Engineer: The target is the Fe-S assembly protein IscX from Planctomycetota: MTDTFHWLDVQRIAEELNDTHPDLDPLHVNFVDLKNMVMNLEGFEEQPGHPVNERILEAIQQHWIEERDG

The starting binder is an antibody Fv: VH: EVQLLESGGGLVQPGGSLRLSCAASGFTLIDNLMSWVRQAPGKGLEWVSSIIGSYGDTYYADSVKGRFTISRDNSKNTLYLQMNSLRAEDTAVYYCARTQFGDGGSSDGMDVWGQGTTVTVSS VL: QAVLTQPASLSASPGASASLTCTLRSGFSVGSKAIYWYQQKPGSPPQYLLRYGSDSDKQQGSGVPSRFSGSKDASANAGILLISGLQSEDEADYYCMIDQHLRDVFGGGTKLTVL

The two are predicted to dock like this:
């Protein structure tokens, strides 16, 4: 089964970031770099009508922090 | 036309359960952040719960966590709020609301609200 | 301590301006949060008015007159809703809201009386 996700799939994105960047501190990744890192994840596909914004990026960062701690 | 219509409110005893429904038309639930917001008589707005994304990530206010469950049925384009272990302080009008994240002129506030459905928790 | 604090009531005359404040609790910075504003008239659901993050990051709700505008007062750690040219139909309850990692938080609301 092909498993794709997009900007609104905040928890899935955080899980993938934690898996692919286990040594990075999420607090030290600025939003420009965060956006680029998400867009490079395997399985990530941008969709029309699901643009990234600061509200979504803040949520991804927080969920990534939680994935590191959990 | 974009519309939300809540139903399922009523009178229930403390400790009881109700399931609220919110039927959406003119847009698809899965492409939006969907929220329940309540308002107790004579009081302000209180965010209750939200659901977002293809996988249905959910969020809850501390006051309802563990008692309420937000869900959706994409084939019916309907949002639900299952309310268990109801308390007197859950008495309120319950609204469903949409937050849109679209391109070019999309609002990221709660730009569509239903008319609300009333839940009364009383002995 | 409430996350968002709004005065309970405010009165202003027709044709004047009203400035509604939404103060963030210590630990939050108004500079880092978009402030959402909603209007609610008795017996009706709330209506989205606008969002203000900055002059380059703002959004007017559909059909909302330009006499409604947002701003921020960094020294007071507050968002501001300005309503100019007040009309009798502007008498309503006004709520501010912020987002905290997809958990929304409303202020307590301000009842605006136009008299």
């Amino acid at each position: 089964m092909t498993d794709t996700f997009h900007w609104l799939d905040v928890q899935r994105i955080a899980e993938e970031l934690n898996d692919t960047h286990p040594d990075l501190d999420p607090l030290h990744v600025n939003f420009v770099d965060l956006k680029n890192m998400v867009m490079n994840l395997e399985g990530f596909e941008e969709q029309p009508g699901h643009p990234v914004n600061e509200r979504i990026l803040e949520a991804i960062q927080q969920h990534w922090i939680e994935e590191r701690d959990g | 036309e974009v519309q939300l219509l809540e139903s399922g409110g009523g009178l229930v005893q403390p400790g009881g359960s109700l399931r609220l429904s919110c039927a959406a038309s003119g847009f698809t639930l899965i492409d939006n952040l969907m929220s329940w917001v309540r308002q107790a008589p004579g009081k302000g707005l209180e965010w209750v719960s939200s659901i977002i994304g293809s996988y249905g990530d959910t969020y809850y206010a501390d006051s309802v966590k563990g008692r309420f469950t937000i869900s959706r049925d994409n084939s019916k384009n309907t949002l639900y709020l299952q309310m268990n272990s109801l308390r007197a302080e859950d008495t309120a009008v319950y609204y469903c609301a949409r937050t849109q994240f679209g391109d070019g002129g999309s609002s990221d506030g709660m730009d569509v609200w239903g008319q609300g459905t009333t839940v009364t928790v009383s002995s | 301590q409430a996350v968002l604090t709004q005065p309970a009531s405010l009165s202003a005359s027709p044709g004047a301006s009203a400035s509604l404040t939404c103060t963030l609790r210590s630990g939050f910075s108004v500079g880092s949060k978009a402030i959402y504003w909603y209007q609610q008239k008795p017996g009706s659901p709330p209506q989205y008015l606008l969002r203000y993050g900055s002059d380059s990051d703002k959004q007017q709700g559909s059909g909302v007159p330009s006499r409604f505008s947002g701003s921020k007062d960094a020294s007071a750690n507050a968002g501001i809703l300005l309503i100019s040219g007040l009309q009798s139909e502007d008498e309503a309850d006004y709520y501010c809201m912020i987002d905290q990692h997809l958990r929304d938080v409303f202020g307590g609301g301000t009842k605006l009386t136009v008299l």

How does it sit?

Analyst: Every structure and outcome here is a computational prediction, and none comes from an assay. Numbering is sequential along each chain; H: and L: mark the binder's heavy and light chains, and target residues have no prefix.

CDR-H2 lies along the target's N-terminal stretch, with H:Ile52 against Leu8 and H:Tyr55 against Asp9 and Arg12. H:Asp31 meets His50, while H:Phe101 rests on Leu8, Arg55 and Ile56. CDR-L3 follows the helix carrying Arg55, which forms salt bridges with L:Asp99 and L:Asp104.

Engineer: What does the first round, H:Gly53→Leu in CDR-H2, do?

Analyst: It is predicted to diminish binding sharply. The glycine only grazes Leu8 and Asp9, and with leucine the binder cannot be placed reliably. There is probably too little room for a bulky side chain.

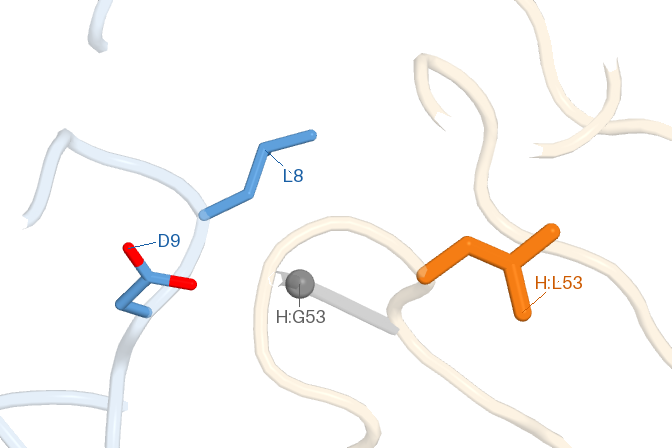
H:Gly53→Leu is overlaid on the earlier pose beside Leu8 and Asp9, with the old residue gray, the new one orange and the target's residues blue. Dashes in these pictures mark polar contacts in a single prediction; only those that persist from model to model count as bonds in the text.

Engineer: And H:Gln100→Tyr in CDR-H3?

Analyst: This is predicted to be advantageous, and the variant becomes the current lead. Glutamine makes no lasting contact, whereas tyrosine lies against His50, which H:Asp31 stops packing against. An aromatic ring plausibly gives that histidine a better surface.

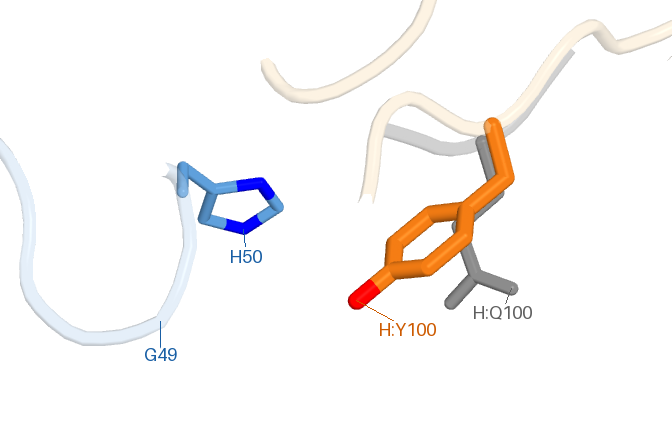
H:Gln100→Tyr is shown with the target's Gly49 and His50.

Engineer: What about adding H:Gly105→Asp in CDR-H3 and L:Ser32→Asp in CDR-L1?

Analyst: The pair is predicted to boost binding, and both are carried forward. Neither aspartate holds on to the target; previously the serine just brushed Glu58. H:Asp31 regains its packing against His50, but the contacts offer no direct explanation, and neither mutation can be credited alone.

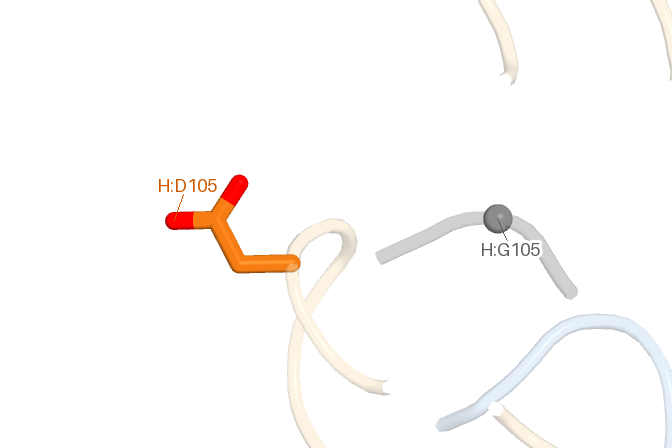
H:Gly105→Asp is shown with the old binder overlaid on the new pose and no target residue nearby.

Engineer: How do H:Leu29→Ile in CDR-H1 and H:Gly104→Asp in CDR-H3 fare?

Analyst: They are predicted to be tolerated, with binding about level, so the current lead stays. Neither position engages the target before or after. Around His50, H:Asp31 trades its earlier contacts for a backbone hydrogen bond, H:Phe101 gains one too, and H:Tyr100 picks up packing, apparently an even exchange.

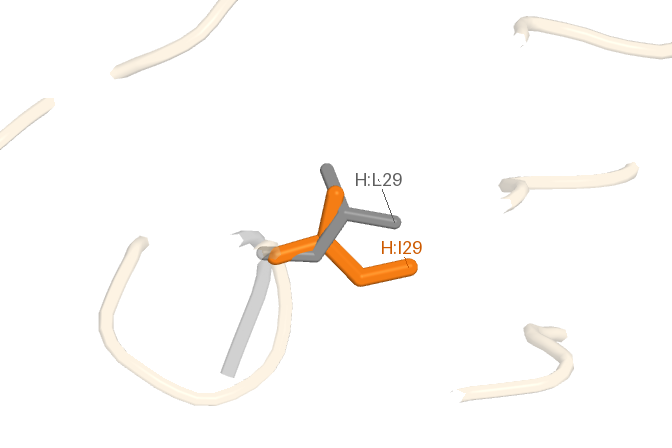
H:Leu29→Ile appears with no target residue close enough to draw.

Engineer: What happens with L:Asp99→Gln and L:Asp104→Gln in CDR-L3?

Analyst: That variant is expected to be a much weaker binder. Both aspartates pair with Arg55, and without them no dependable pose emerges. Glutamine can hydrogen bond but is neutral, which suggests that charge matters here.

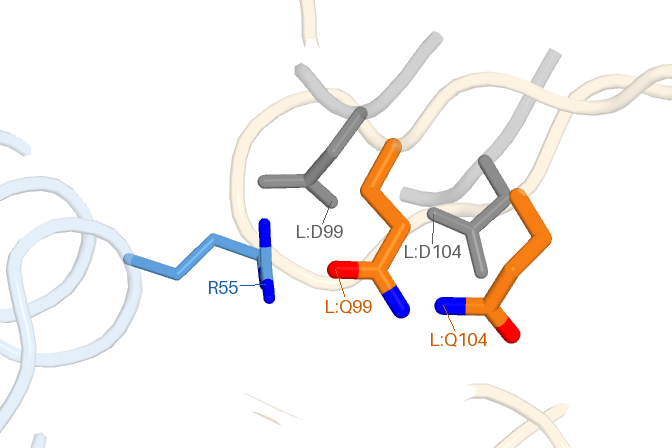
L:Asp99→Gln and L:Asp104→Gln are shown with the target's Arg55.

Engineer: And H:Asp31→Ser in CDR-H1 with L:Asp99→Arg?

Analyst: Together they are predicted to be severely damaging. The original residues contact His50 and Arg55 respectively, and the variant's placement is too uncertain to read. An arginine facing Arg55 would probably repel it, although the serine may also contribute.

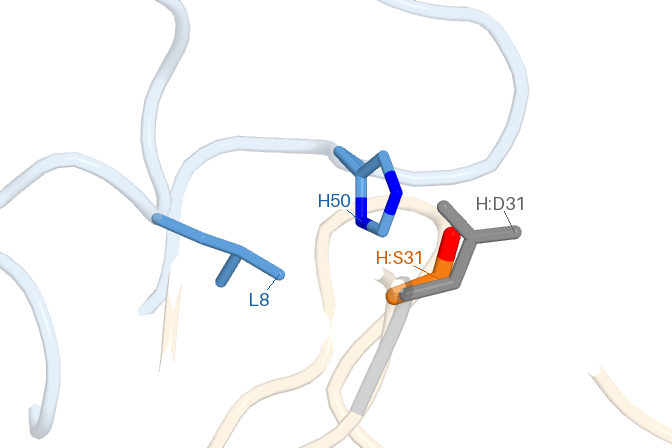
H:Asp31→Ser is overlaid on the earlier pose near the target's Leu8 and His50.

Engineer: What of H:Tyr55→Asn in CDR-H2 with H:Asp108→Leu in CDR-H3?

Analyst: This round is predicted to diminish binding greatly. In the current lead, the tyrosine packs against Asp9 and Arg12 and hydrogen bonds to Arg12 and the Thr4 backbone. H:Asp108 hydrogen bonds to Asn53 and, through its backbone, to Arg55. The variant has no convincing pose, perhaps because asparagine lacks the ring's reach and leucine's side chain cannot hydrogen bond.

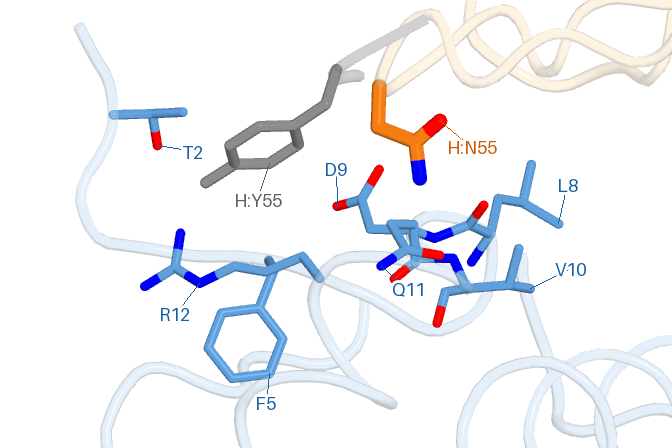
H:Tyr55→Asn is overlaid on the earlier pose among target residues including Phe5, Asp9 and Arg12.

Engineer: How about H:Gly102→Asp in CDR-H3 with L:Leu102→Val in CDR-L3?

Analyst: The result is expected to be a far weaker binder. The glycine's backbone bonds to Asn53 and the leucine rests on Ala59; the new contacts cannot be modelled with confidence. Aspartate may crowd the loop, or valine may fall short of the helix.

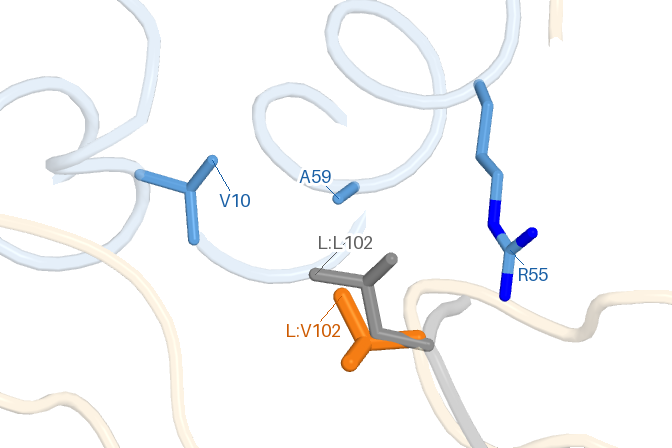
L:Leu102→Val is shown with the target's Val10, Arg55 and Ala59.

Engineer: What does L:Tyr36→Glu in CDR-L1 do?

Analyst: It is predicted to be highly damaging. Tyrosine only skims Arg55, while glutamate forms a salt bridge with it, but H:Asp108 loses its hydrogen bond to Asn53. Another acid may unsettle an already acidic cluster, or the ring may support neighbouring loops. A new salt bridge need not be a net gain.

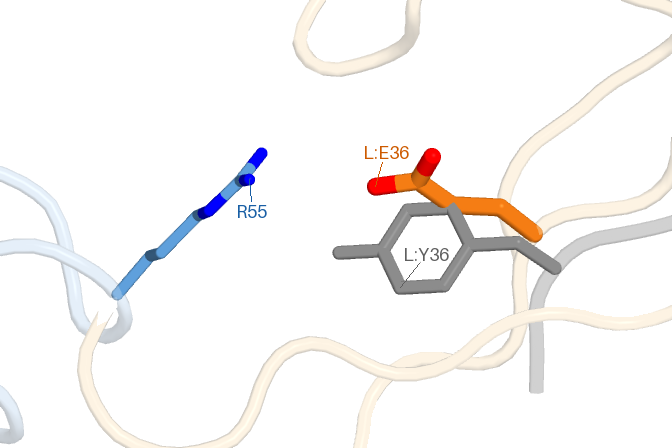
L:Tyr36→Glu is shown beside the target's Arg55.

Engineer: And H:Tyr100→Asp with L:Asp99→Glu?

Analyst: These are predicted to diminish binding steeply. The current lead's H:Tyr100 hydrogen bonds to the Gly49 backbone, whereas aspartate finds no stable partner. Glutamate keeps the Arg55 salt bridge and stays near the like-charged Glu58, and the bond from H:Asp108 to Asn53 disappears. Losing the ring is a plausible cause, but the longer acid may share the blame.

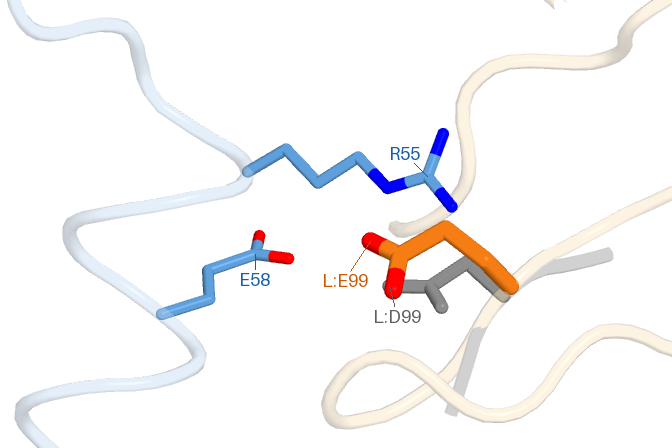
L:Asp99→Glu is shown with the target's Arg55 and Glu58.

Engineer: What comes of H:Asp57→Asn in CDR-H2 with L:His101→Val in CDR-L3?

Analyst: The combination is predicted to be tolerated, with no clear change, and is not kept. Asparagine preserves the packing on Gln11 and the bond to its backbone, so the charge seems dispensable. Valine lies against Ala59 and Gln62, where histidine meets Glu58 and Gln62. At His50, H:Tyr100 gains packing as H:Asp31 lets go.

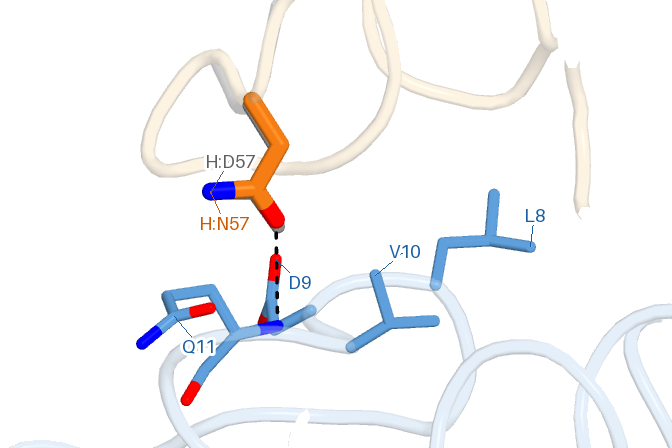
H:Asp57→Asn is shown along the target's Leu8 to Gln11.

Engineer: How do H:Tyr55→Phe and L:Leu102→Ile fare?

Analyst: They are predicted to be very damaging. Phenylalanine still covers Asp9 and Arg12 and adds Phe5, but the hydrogen bonds to Thr4 and Arg12 vanish, as does that from H:Asp57 to Gln11. Isoleucine keeps the Ala59 contact. This points toward the tyrosine hydroxyl without isolating it.

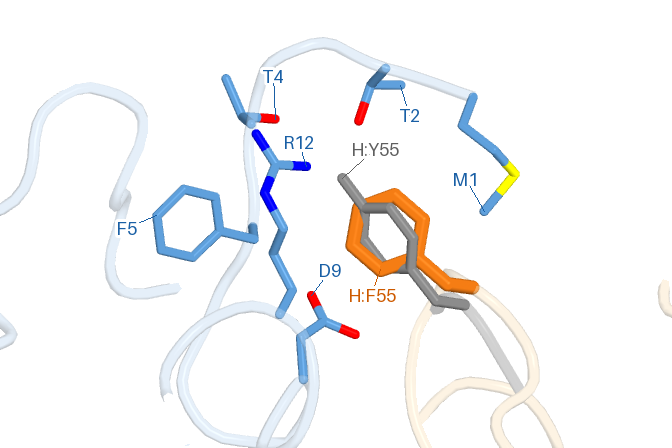
H:Tyr55→Phe is shown with target residues including Thr4, Phe5, Asp9 and Arg12.

Engineer: What about H:Ile52→Thr in CDR-H2 with L:Tyr36→Val?

Analyst: This design is expected to be a much weaker binder. Isoleucine offers Leu8 a hydrophobic surface and the tyrosine lightly touches Arg55; the variant yields no trustworthy pose. Smaller, polar threonine may suit Leu8 poorly, and removing the light-chain ring may again be costly.

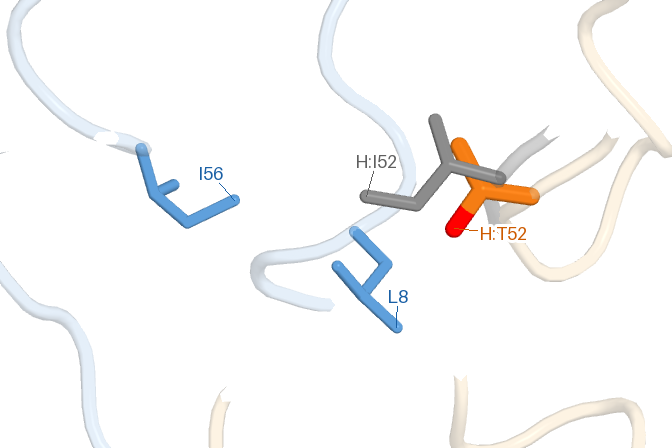
H:Ile52→Thr is shown with the target's Leu8 and Ile56.

Engineer: And H:Asp57→Ala with L:Asp99→Asn?

Analyst: They are predicted to diminish binding substantially. Alanine loses the Gln11 backbone bond and scarcely reaches Val10 and Gln11. Asparagine still packs against Arg55, but a hydrogen bond replaces the salt bridge. Either loss could matter, and removing the like-charge contact between L:Asp57 and Glu54 evidently does not compensate.

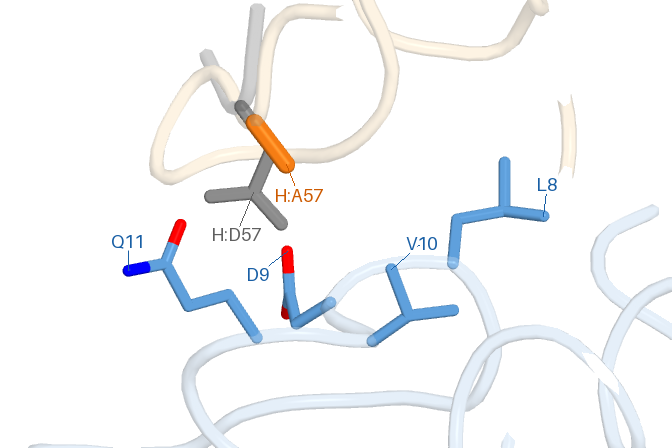
H:Asp57→Ala is shown along the target's Leu8 to Gln11.

Engineer: What happens with H:Leu29→Ile and, in CDR-H2, H:Gly56→Ala?

Analyst: The pair is predicted to boost binding, giving a new current lead. Neither position contacts the target steadily, before or after. Elsewhere, H:Tyr55 gains packing on Phe5 and H:Tyr100 on His50, while H:Asp31 loses a hydrogen bond to His50. The effect may come through loop shape. Since the isoleucine also appears in an earlier neutral pair, alanine is a tempting explanation, but it is never tried alone.

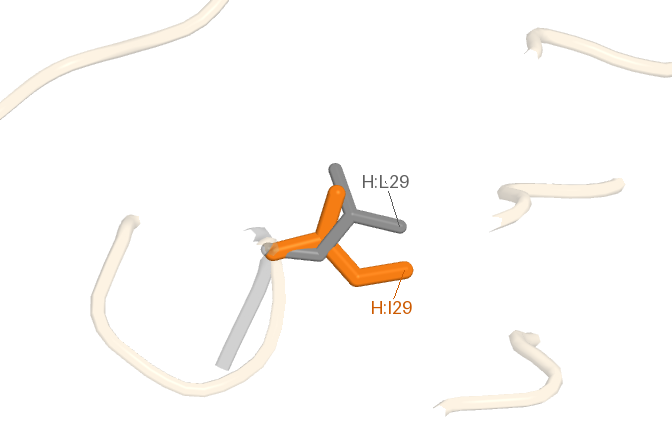
H:Leu29→Ile appears with no target residue within drawing distance.

Engineer: Which design is best overall?

Analyst: The one carrying H:Leu29→Ile, H:Gly56→Ala, H:Gln100→Tyr, H:Gly105→Asp and L:Ser32→Asp. It is expected to be a far stronger binder than the start, and its interface is modelled with confidence: VH: EVQLLESGGGLVQPGGSLRLSCAASGFTIIDNLMSWVRQAPGKGLEWVSSIIGSYADTYYADSVKGRFTISRDNSKNTLYLQMNSLRAEDTAVYYCARTYFGDGDSSDGMDVWGQGTTVTVSS VL: QAVLTQPASLSASPGASASLTCTLRSGFSVGDKAIYWYQQKPGSPPQYLLRYGSDSDKQQGSGVPSRFSGSKDASANAGILLISGLQSEDEADYYCMIDQHLRDVFGGGTKLTVL

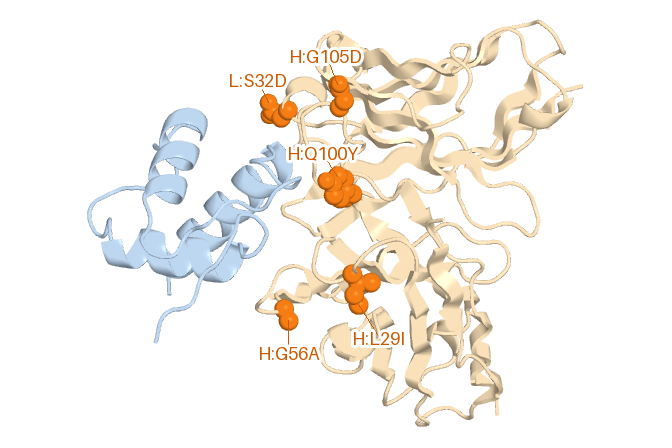
The whole final complex shows the target in pale blue and the binder in pale orange, with side chains that differ from the start as orange spheres.

Engineer: So what does this target want from a binder?

Analyst: Around Arg55, the predictions favor aspartates at L:99 and L:104, with H:Asp108 bonding to Asn53. They favor tyrosine at H:100 beside Gly49 and His50, and at H:55, where ring and hydroxyl both engage the N-terminal stretch. Hydrophobic H:Ile52 and H:Phe101 cover Leu8, L:Leu102 covers Ala59, and H:57 appears to need a hydrogen-bonding side chain more than a charge.

They argue against bulk at H:Gly53, replacing L:Tyr36, and neutralizing or reversing the acids facing Arg55. Most of these preferences rest on paired mutations, so they are less certain for any single position.